# Editing a minibinder against a Tumebacillus JAB domain protein

A helical proline sits among leucines and aromatic residues at the binding site studied here, its ring offering a compact nonpolar surface. The target is a JAB domain-containing protein from Tumebacillus, possibly one domain of it, and the binder has 94 residues. All structures and binding effects are computed rather than measured.

Target sequence: MLNVSDLIVEQTIADLERLLPLEGVGLWSGTAQDVQHWLPLCNVATDPHIGYLVDPQEWLDALAMTKAQGLVPLALVHSHPTAEAAPSIRDRLEWMYPELWCVIVSFQNDRPHWEAYLMQRQTNRTAPC

Starting binder: MIGIEDENYKIRAAPYDYGGEPRAKFRIRNLKEGKIYIANLFKKDGEFKIRLYRAKGPDNLEELGTLTLEELLKLSPDLKAFKDVIEKYMKYMQ

Predicted structure:
Amino acid sequence: MLNVSDLIVEQTIADLERLLPLEGVGLWSGTAQDVQHWLPLCNVATDPHIGYLVDPQEWLDALAMTKAQGLVPLALVHSHPTAEAAPSIRDRLEWMYPELWCVIVSFQNDRPHWEAYLMQRQTNRTAPC
Amino acid sequence: MIGIEDENYKIRAAPYDYGGEPRAKFRIRNLKEGKIYIANLFKKDGEFKIRLYRAKGPDNLEELGTLTLEELLKLSPDLKAFKDVIEKYMKYMQ
């Protein structure tokens, strides 16, 4: 279970809300399960109203910054402008991050709501190394 | 999701750590033909290698071999489409 302060949640919601009606995306990082940092990322999806995509270079830069802070990635956070705080079929089919929480902030209602999920990859079997 | 997409390809990328060594996994879909490849990038004895699979279904992976990037790029035009993404991950994994 993730532990996240009200301050970080408020910062996350505020940044994601400013992007409406587009989906936003970003990274929660910290130690163990304690979220200590929110980093907004750019959504470069073809249609950012209904999906999110992070450029691989921006992701790698975010990972390097996280490591330099002495933190680890904990959750990939994205928003649903009109849908509930639950993974879509696309979210589940494309998830490749079994060690990250999938956090979804929903703006479906007047009061934003968020939930966190640990997801299994749809086609992921551990390939032998 | 982390990746790139255009009219011909959808590429998704995830770095992961396995046994203390940096690793990255890629899923490459050719949108016109529906072919899906899975490529596991890893570093062994200072050299980058890619274990490549053709995904034929949810539990059906055909292993195509363990290749260098140069060898992988010779196998098919589909695989050239993700060269730049793989190279970015290689730089990160240095």

The proline is target P56, initially contacted by binder I2, I4 and V85. Each round makes several binder edits together and compares the variant with the parent sequence, the best design up to that point.

## Round 1: Y16F, K32R, Y89F

Judged against the parent sequence, the Y16F, K32R, Y89F variant has a firmer predicted hold on the target. Binder position 89, in the second helix, rests on target L60 before and after, and dropping the hydroxyl plausibly suits that nonpolar neighbor. Positions 16 and 32 make no steady contact, while binder R27 leaves target M96. No single edit can be credited, and all three are carried forward.

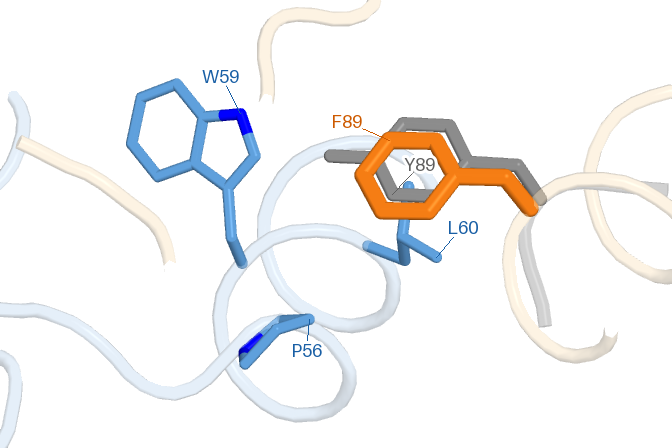
Y89F near target P56, W59 and L60, with the old side chain gray, the new one orange and target residues blue. Dashes in these pictures mark polar contacts in a single prediction; the text counts only contacts that most of the models share.

## Round 2: G3L, E5K, K25Y

Taken together, G3L, E5K and K25Y are a large predicted loss for binding. In the parent, first-strand G3 hydrogen-bonds backbone to backbone with target V54, E5 bonds to target T46, and K25 lies against target M96. The variant has no reliable pose, so its contacts are unknown. Leucine may crowd the backbone pairing, and lysine reverses a charge nearby.

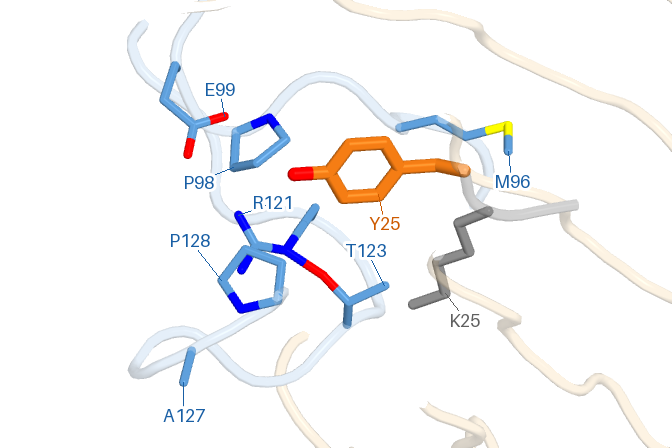
K25Y near target M96, R121 and T123.

## Round 3: E5Q, F26I, F89W

The modeled complex suggests that E5Q, F26I and F89W loosen binding greatly. Binder E5 bonds to target T46 and packs against L53, whereas neutral Q5 only grazes both. I26 loses a faint touch on target M96. W89 spans target L60 and L63, but binder K88 leaves target Q57, so the larger ring may disturb how the helix sits.

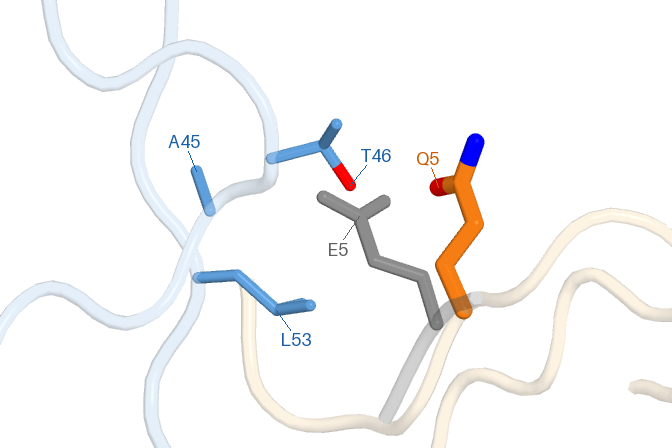
E5Q near target A45, T46 and L53.

## Round 4: G3A, I4V, R51F

For G3A, I4V and R51F, the prediction is that binding deteriorates sharply. The parent places G3 against target V54, I4 on target P56 and R51 on target C129; the variant finds no dependable placement. Even a methyl group at position 3 may obstruct the close approach of the backbones, although the other edits could contribute.

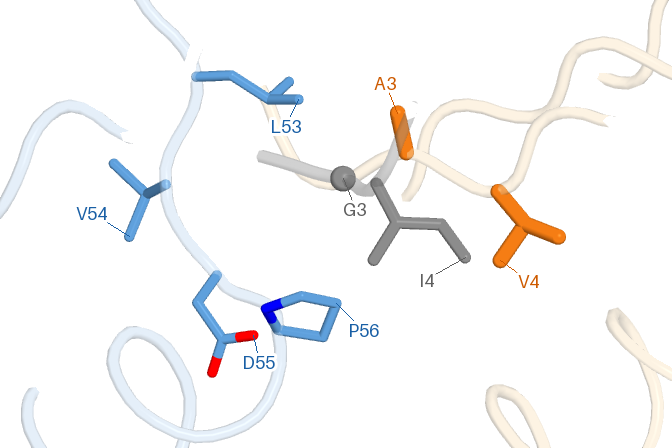
G3A and I4V near target L53, V54, D55 and P56.

## Round 5: K10R, K25E, K88A

K10R, K25E and K88A are expected to leave affinity essentially intact. Binder R10 adds a salt bridge to target E94 but stays near the like-charged target R90. E25 keeps target M96, pairs with R121 and hydrogen-bonds to T123, while A88 gives up most contact with target Q57. Gains and losses may cancel, or these polar contacts may count for little. The parent sequence stays.

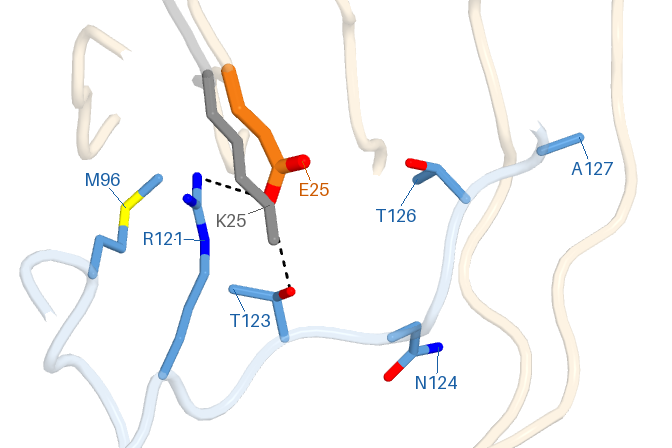
K25E near target M96, R121 and T123.

## Round 6: I4V, E5T, F89L

With I4V, E5T and F89L, the predicted hold on the target is much looser. Binder V4 still meets target P56, and L89 still meets target L60, though each offers less nonpolar surface. Short, uncharged T5 scarcely reaches target T46 or L53. Thinner packing and the missing acid are both possible causes.

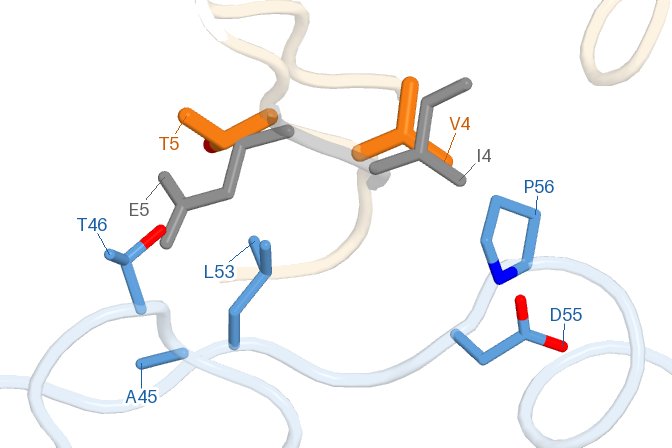
E5T and I4V near target T46, L53 and P56.

## Round 7: A13G, Y53N, V85L

The combination A13G, Y53N and V85L is a predicted loss for binding. Binder A13, in the second strand, makes a backbone hydrogen bond to target Y97, which G13 merely brushes. Glycine's flexibility may unsettle this strand. Binder L85 retains the contact with target P56, and position 53 has no steady partner in either form.

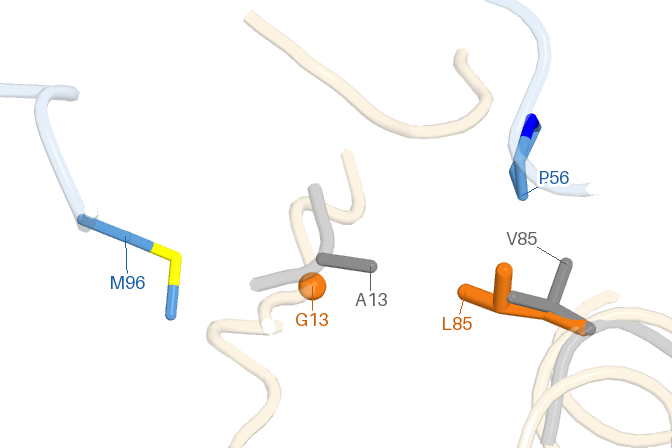
A13G and V85L near target P56 and M96.

## Round 8: M1V, E5I, F16M

Modeling suggests that M1V, E5I and F16M loosen binding. Binder V1 preserves the backbone bonds to target Y52 and V54 but loses W95. I5 keeps target L53 and cannot hydrogen-bond through its side chain to T46, while M16 grazes target E99. Binder I2 gains target V54, and R12 trades target L53 for bonds to the L93 and E94 backbone. These mixed changes identify no single cause.

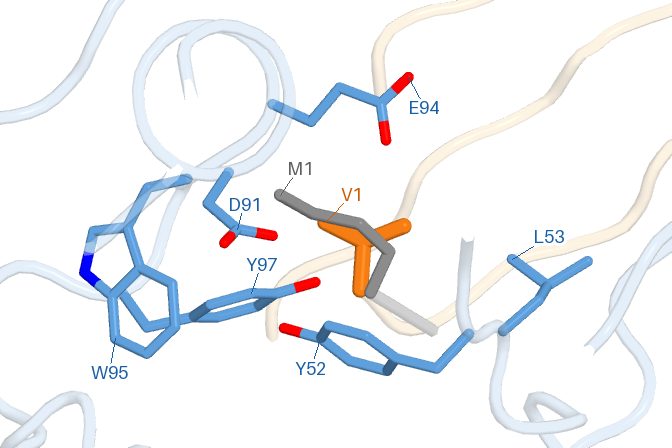
M1V near target Y52, D91, E94 and W95.

## Round 9: A14P, R27L, L61F

The forecast for A14P, R27L and L61F is that binding deteriorates severely. Binder A14 fits against target M96 and Y97; P14 loses both, and neighboring P15 meets Y97 instead. Proline lacks an amide hydrogen and may distort the strand. L27 exchanges a bond to target T123 for packing on M96, and F61 settles on target T126. Binder K25 also leaves M96, and E5 loses its bond to the target T46 backbone.

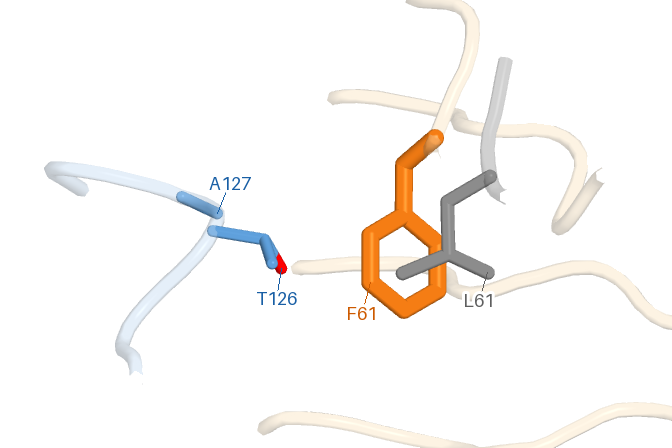
L61F near target T126 and A127.

## Round 10: I2R, G3L, K88I

I2R, G3L and K88I are expected to lower affinity greatly. Parent I2 nestles against target P56, W59 and Y97, with its backbone bonded to Y97, and K88 rests on target Q57. No trustworthy pose emerges for the variant. A charged arginine seems ill suited to those rings, but G3 is also replaced, which confounds the comparison.

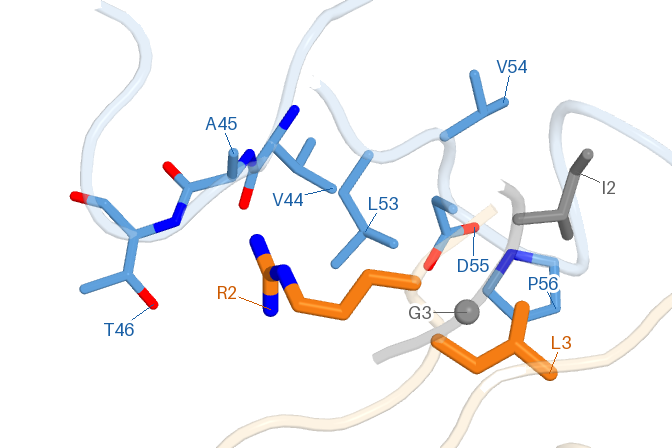
I2R and G3L, laid onto the parent's pose, near target L53, V54 and P56.

## Round 11: E5D, R27N, N40I

Relative to the parent sequence, E5D, R27N and N40I give a firmer predicted hold. Binder position 40, in the fourth strand, goes from grazing target A127 and P128 to packing on P128 and C129, nonpolar partners that suit isoleucine. Binder F16 and Y18 also reach C129, and R23 bonds to its backbone. N27 gives up target T123. D5 keeps its charge and target L53 but loses T46, so the T46 bonds appear dispensable. The new contacts at the target's tail may explain the gain, and all three edits are carried forward.

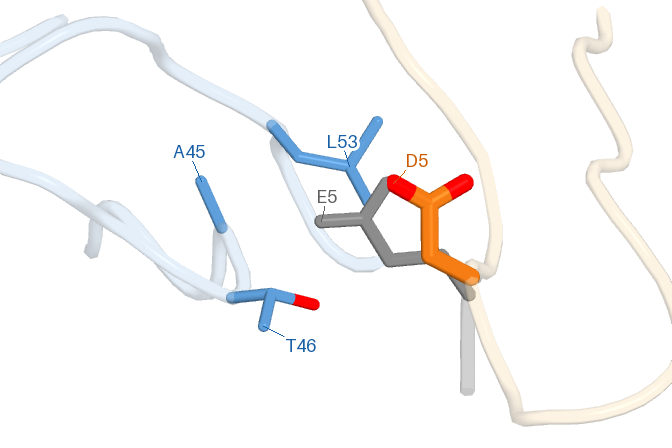
E5D near target A45, T46 and L53.

## Round 12: G3S, R12Y, Y18L

As a set, G3S, R12Y and Y18L are a heavy predicted loss. The parent has G3 paired with target V54, R12 along target L53 and Y18 on target C129. The variant's placement is too uncertain to read. Serine is small, yet the result again fits a need for no side chain at position 3.

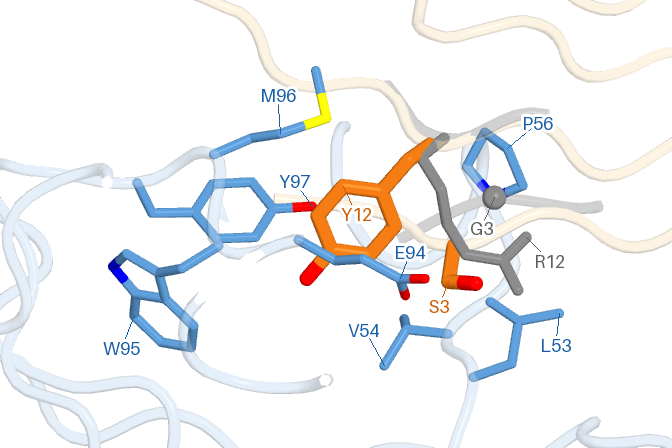
R12Y and G3S, laid onto the parent's pose, near target L53, V54 and E94.

## Round 13: I4V, D59N, F89Y

The model indicates that I4V, D59N and F89Y loosen binding. Binder V4 and Y89 retain target P56 and L60, respectively, with a smaller side chain at the first and a polar hydroxyl restored at the second. Loop residue N59 largely releases target N124. Binder I40 also leaves target P128, and R12 approaches the like-charged target R90. Several modest costs may add up.

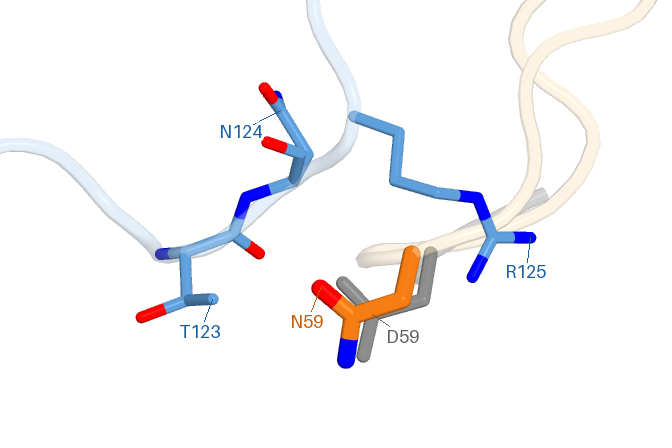
D59N near target T123, N124 and R125.

## Round 14: I2Q, D59Q, N60Y

For I2Q, D59Q and N60Y, the computed result is that binding deteriorates steeply. Parent D59 touches target N124 and N60 has no steady partner, whereas I2 fills the space by target P56, W59 and Y97. The variant lacks a credible pose even with G3 intact, consistent with that ring-lined patch disfavoring a polar side chain.

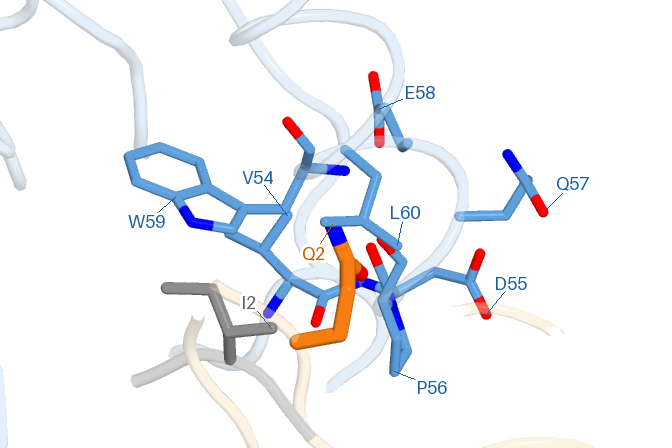
I2Q, laid onto the parent's pose, near target P56, W59 and L60.

## Round 15: G3D, A13S, I38T

G3D, A13S and I38T are expected to lower affinity drastically. Parent G3 and A13 supply backbone bonds to target V54 and Y97, while I38 only skims target P128. The variant cannot be placed with confidence. Aspartate would bring both bulk and charge to the backbone pairing, making it a likely contributor.

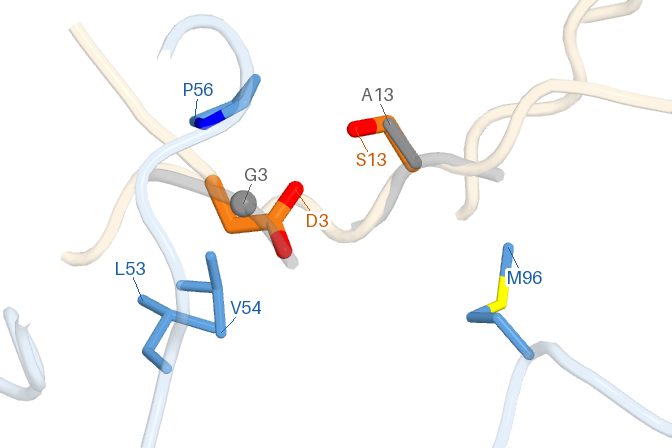
G3D and A13S near target L53, V54, P56 and M96.

## Round 16: K25Y, D59Q, Y92R

Set beside the parent sequence, the K25Y, D59Q, Y92R variant has a far looser predicted hold. Parent Y92, in the second helix, covers target L60 and L63, while K25 meets target M96 and D59 meets N124. No pose is reliable afterward. Arginine would put a charge against the leucines, although K25Y and D59Q also appear in earlier variants without a clear pose.

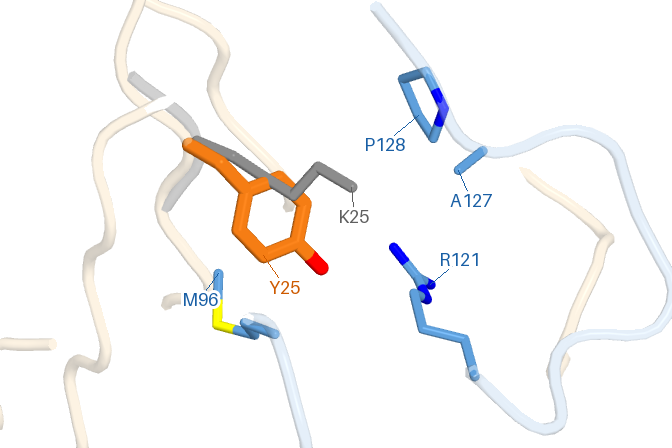
K25Y, laid onto the parent's pose, near target M96, R121 and P128.

## Round 17: M1G, K25E, I38V

Together, M1G, K25E and I38V make little predicted difference to binding. Binder G1 keeps the backbone bonds to target Y52 and V54 but sheds packing on D91, E94 and W95. E25 retains target M96, forms salt bridges with R121 and R125, and bonds to T123. V38 loses a faint touch. Binder F16 shifts to target R125, R23 releases target C129, and I40 leaves target P128. The new charge pairs may offset these losses, and the parent sequence stays.

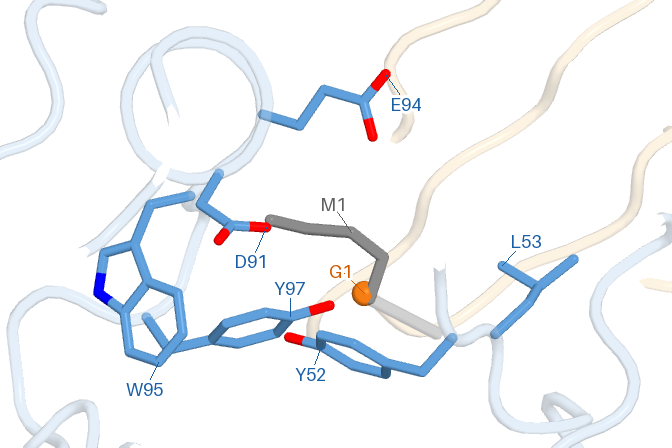
M1G near target Y52, D91, E94 and W95.

## Round 18: A13E, I38T, V85A

The modeled complex points to much looser binding with A13E, I38T and V85A. Binder E13 keeps the backbone bond to target Y97 but brings an acid against target P56, while A85 no longer reaches that proline. Both changes plausibly degrade its nonpolar surroundings. T38 still skims target P128, and binder N27 gains target M96.

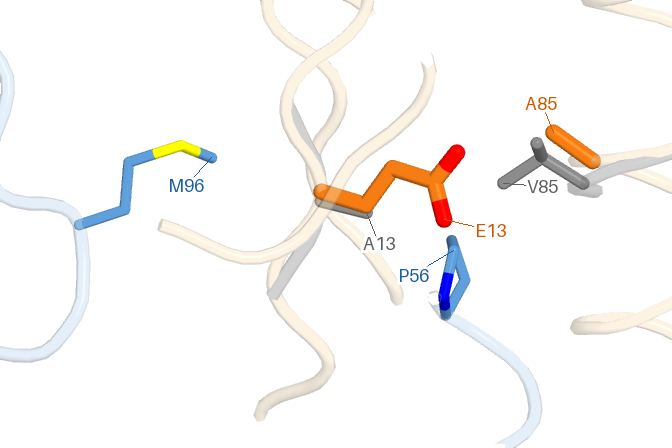
A13E and V85A near target P56 and M96.

## The overall best design

The round 11 variant is the best, with far stronger predicted binding than the start and a confidently modeled interface. It carries E5D, Y16F, R27N, K32R, N40I and Y89F.

Final binder: MIGIDDENYKIRAAPFDYGGEPRAKFNIRNLREGKIYIAILFKKDGEFKIRLYRAKGPDNLEELGTLTLEELLKLSPDLKAFKDVIEKFMKYMQ

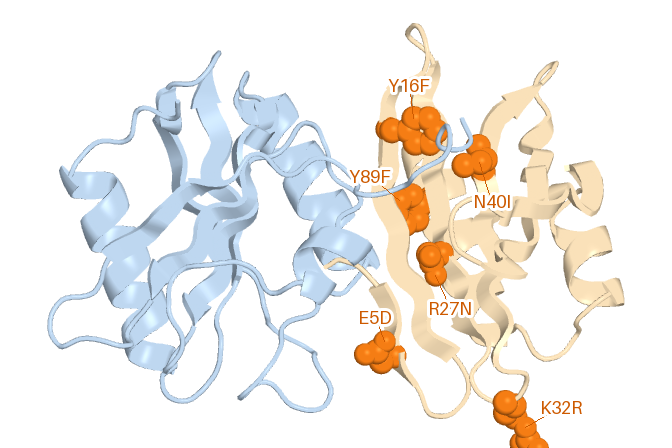
The final complex, with the target pale blue, the binder pale orange and side chains that differ from the start as orange spheres.

## What the target wants

Because edits come in groups, these preferences are inferences. The predictions favor a binder whose backbone bonds to target Y52, V54 and Y97 through positions 1, 2, 3 and 13. Position 3 is best left as glycine, since every variant replacing it loses a reliable pose. Alanine suits positions 13 and 14, while the side chain at position 1 appears negotiable.

Around target P56, the predictions favor nonpolar binder residues I2, I4 and V85, with F89 and Y92 covering target L60 and L63. Position 5 appears to prefer an acid, although no salt bridge explains this. Binder I40, F16 and Y18 provide useful-looking but possibly replaceable contact with the target's tail, and position 25 tolerates lysine or glutamate.

The changes to avoid are any side chain at position 3, proline at 14, and polar or charged residues against the target's rings and leucines. Extra salt bridges bring no net predicted gain in the combinations tested.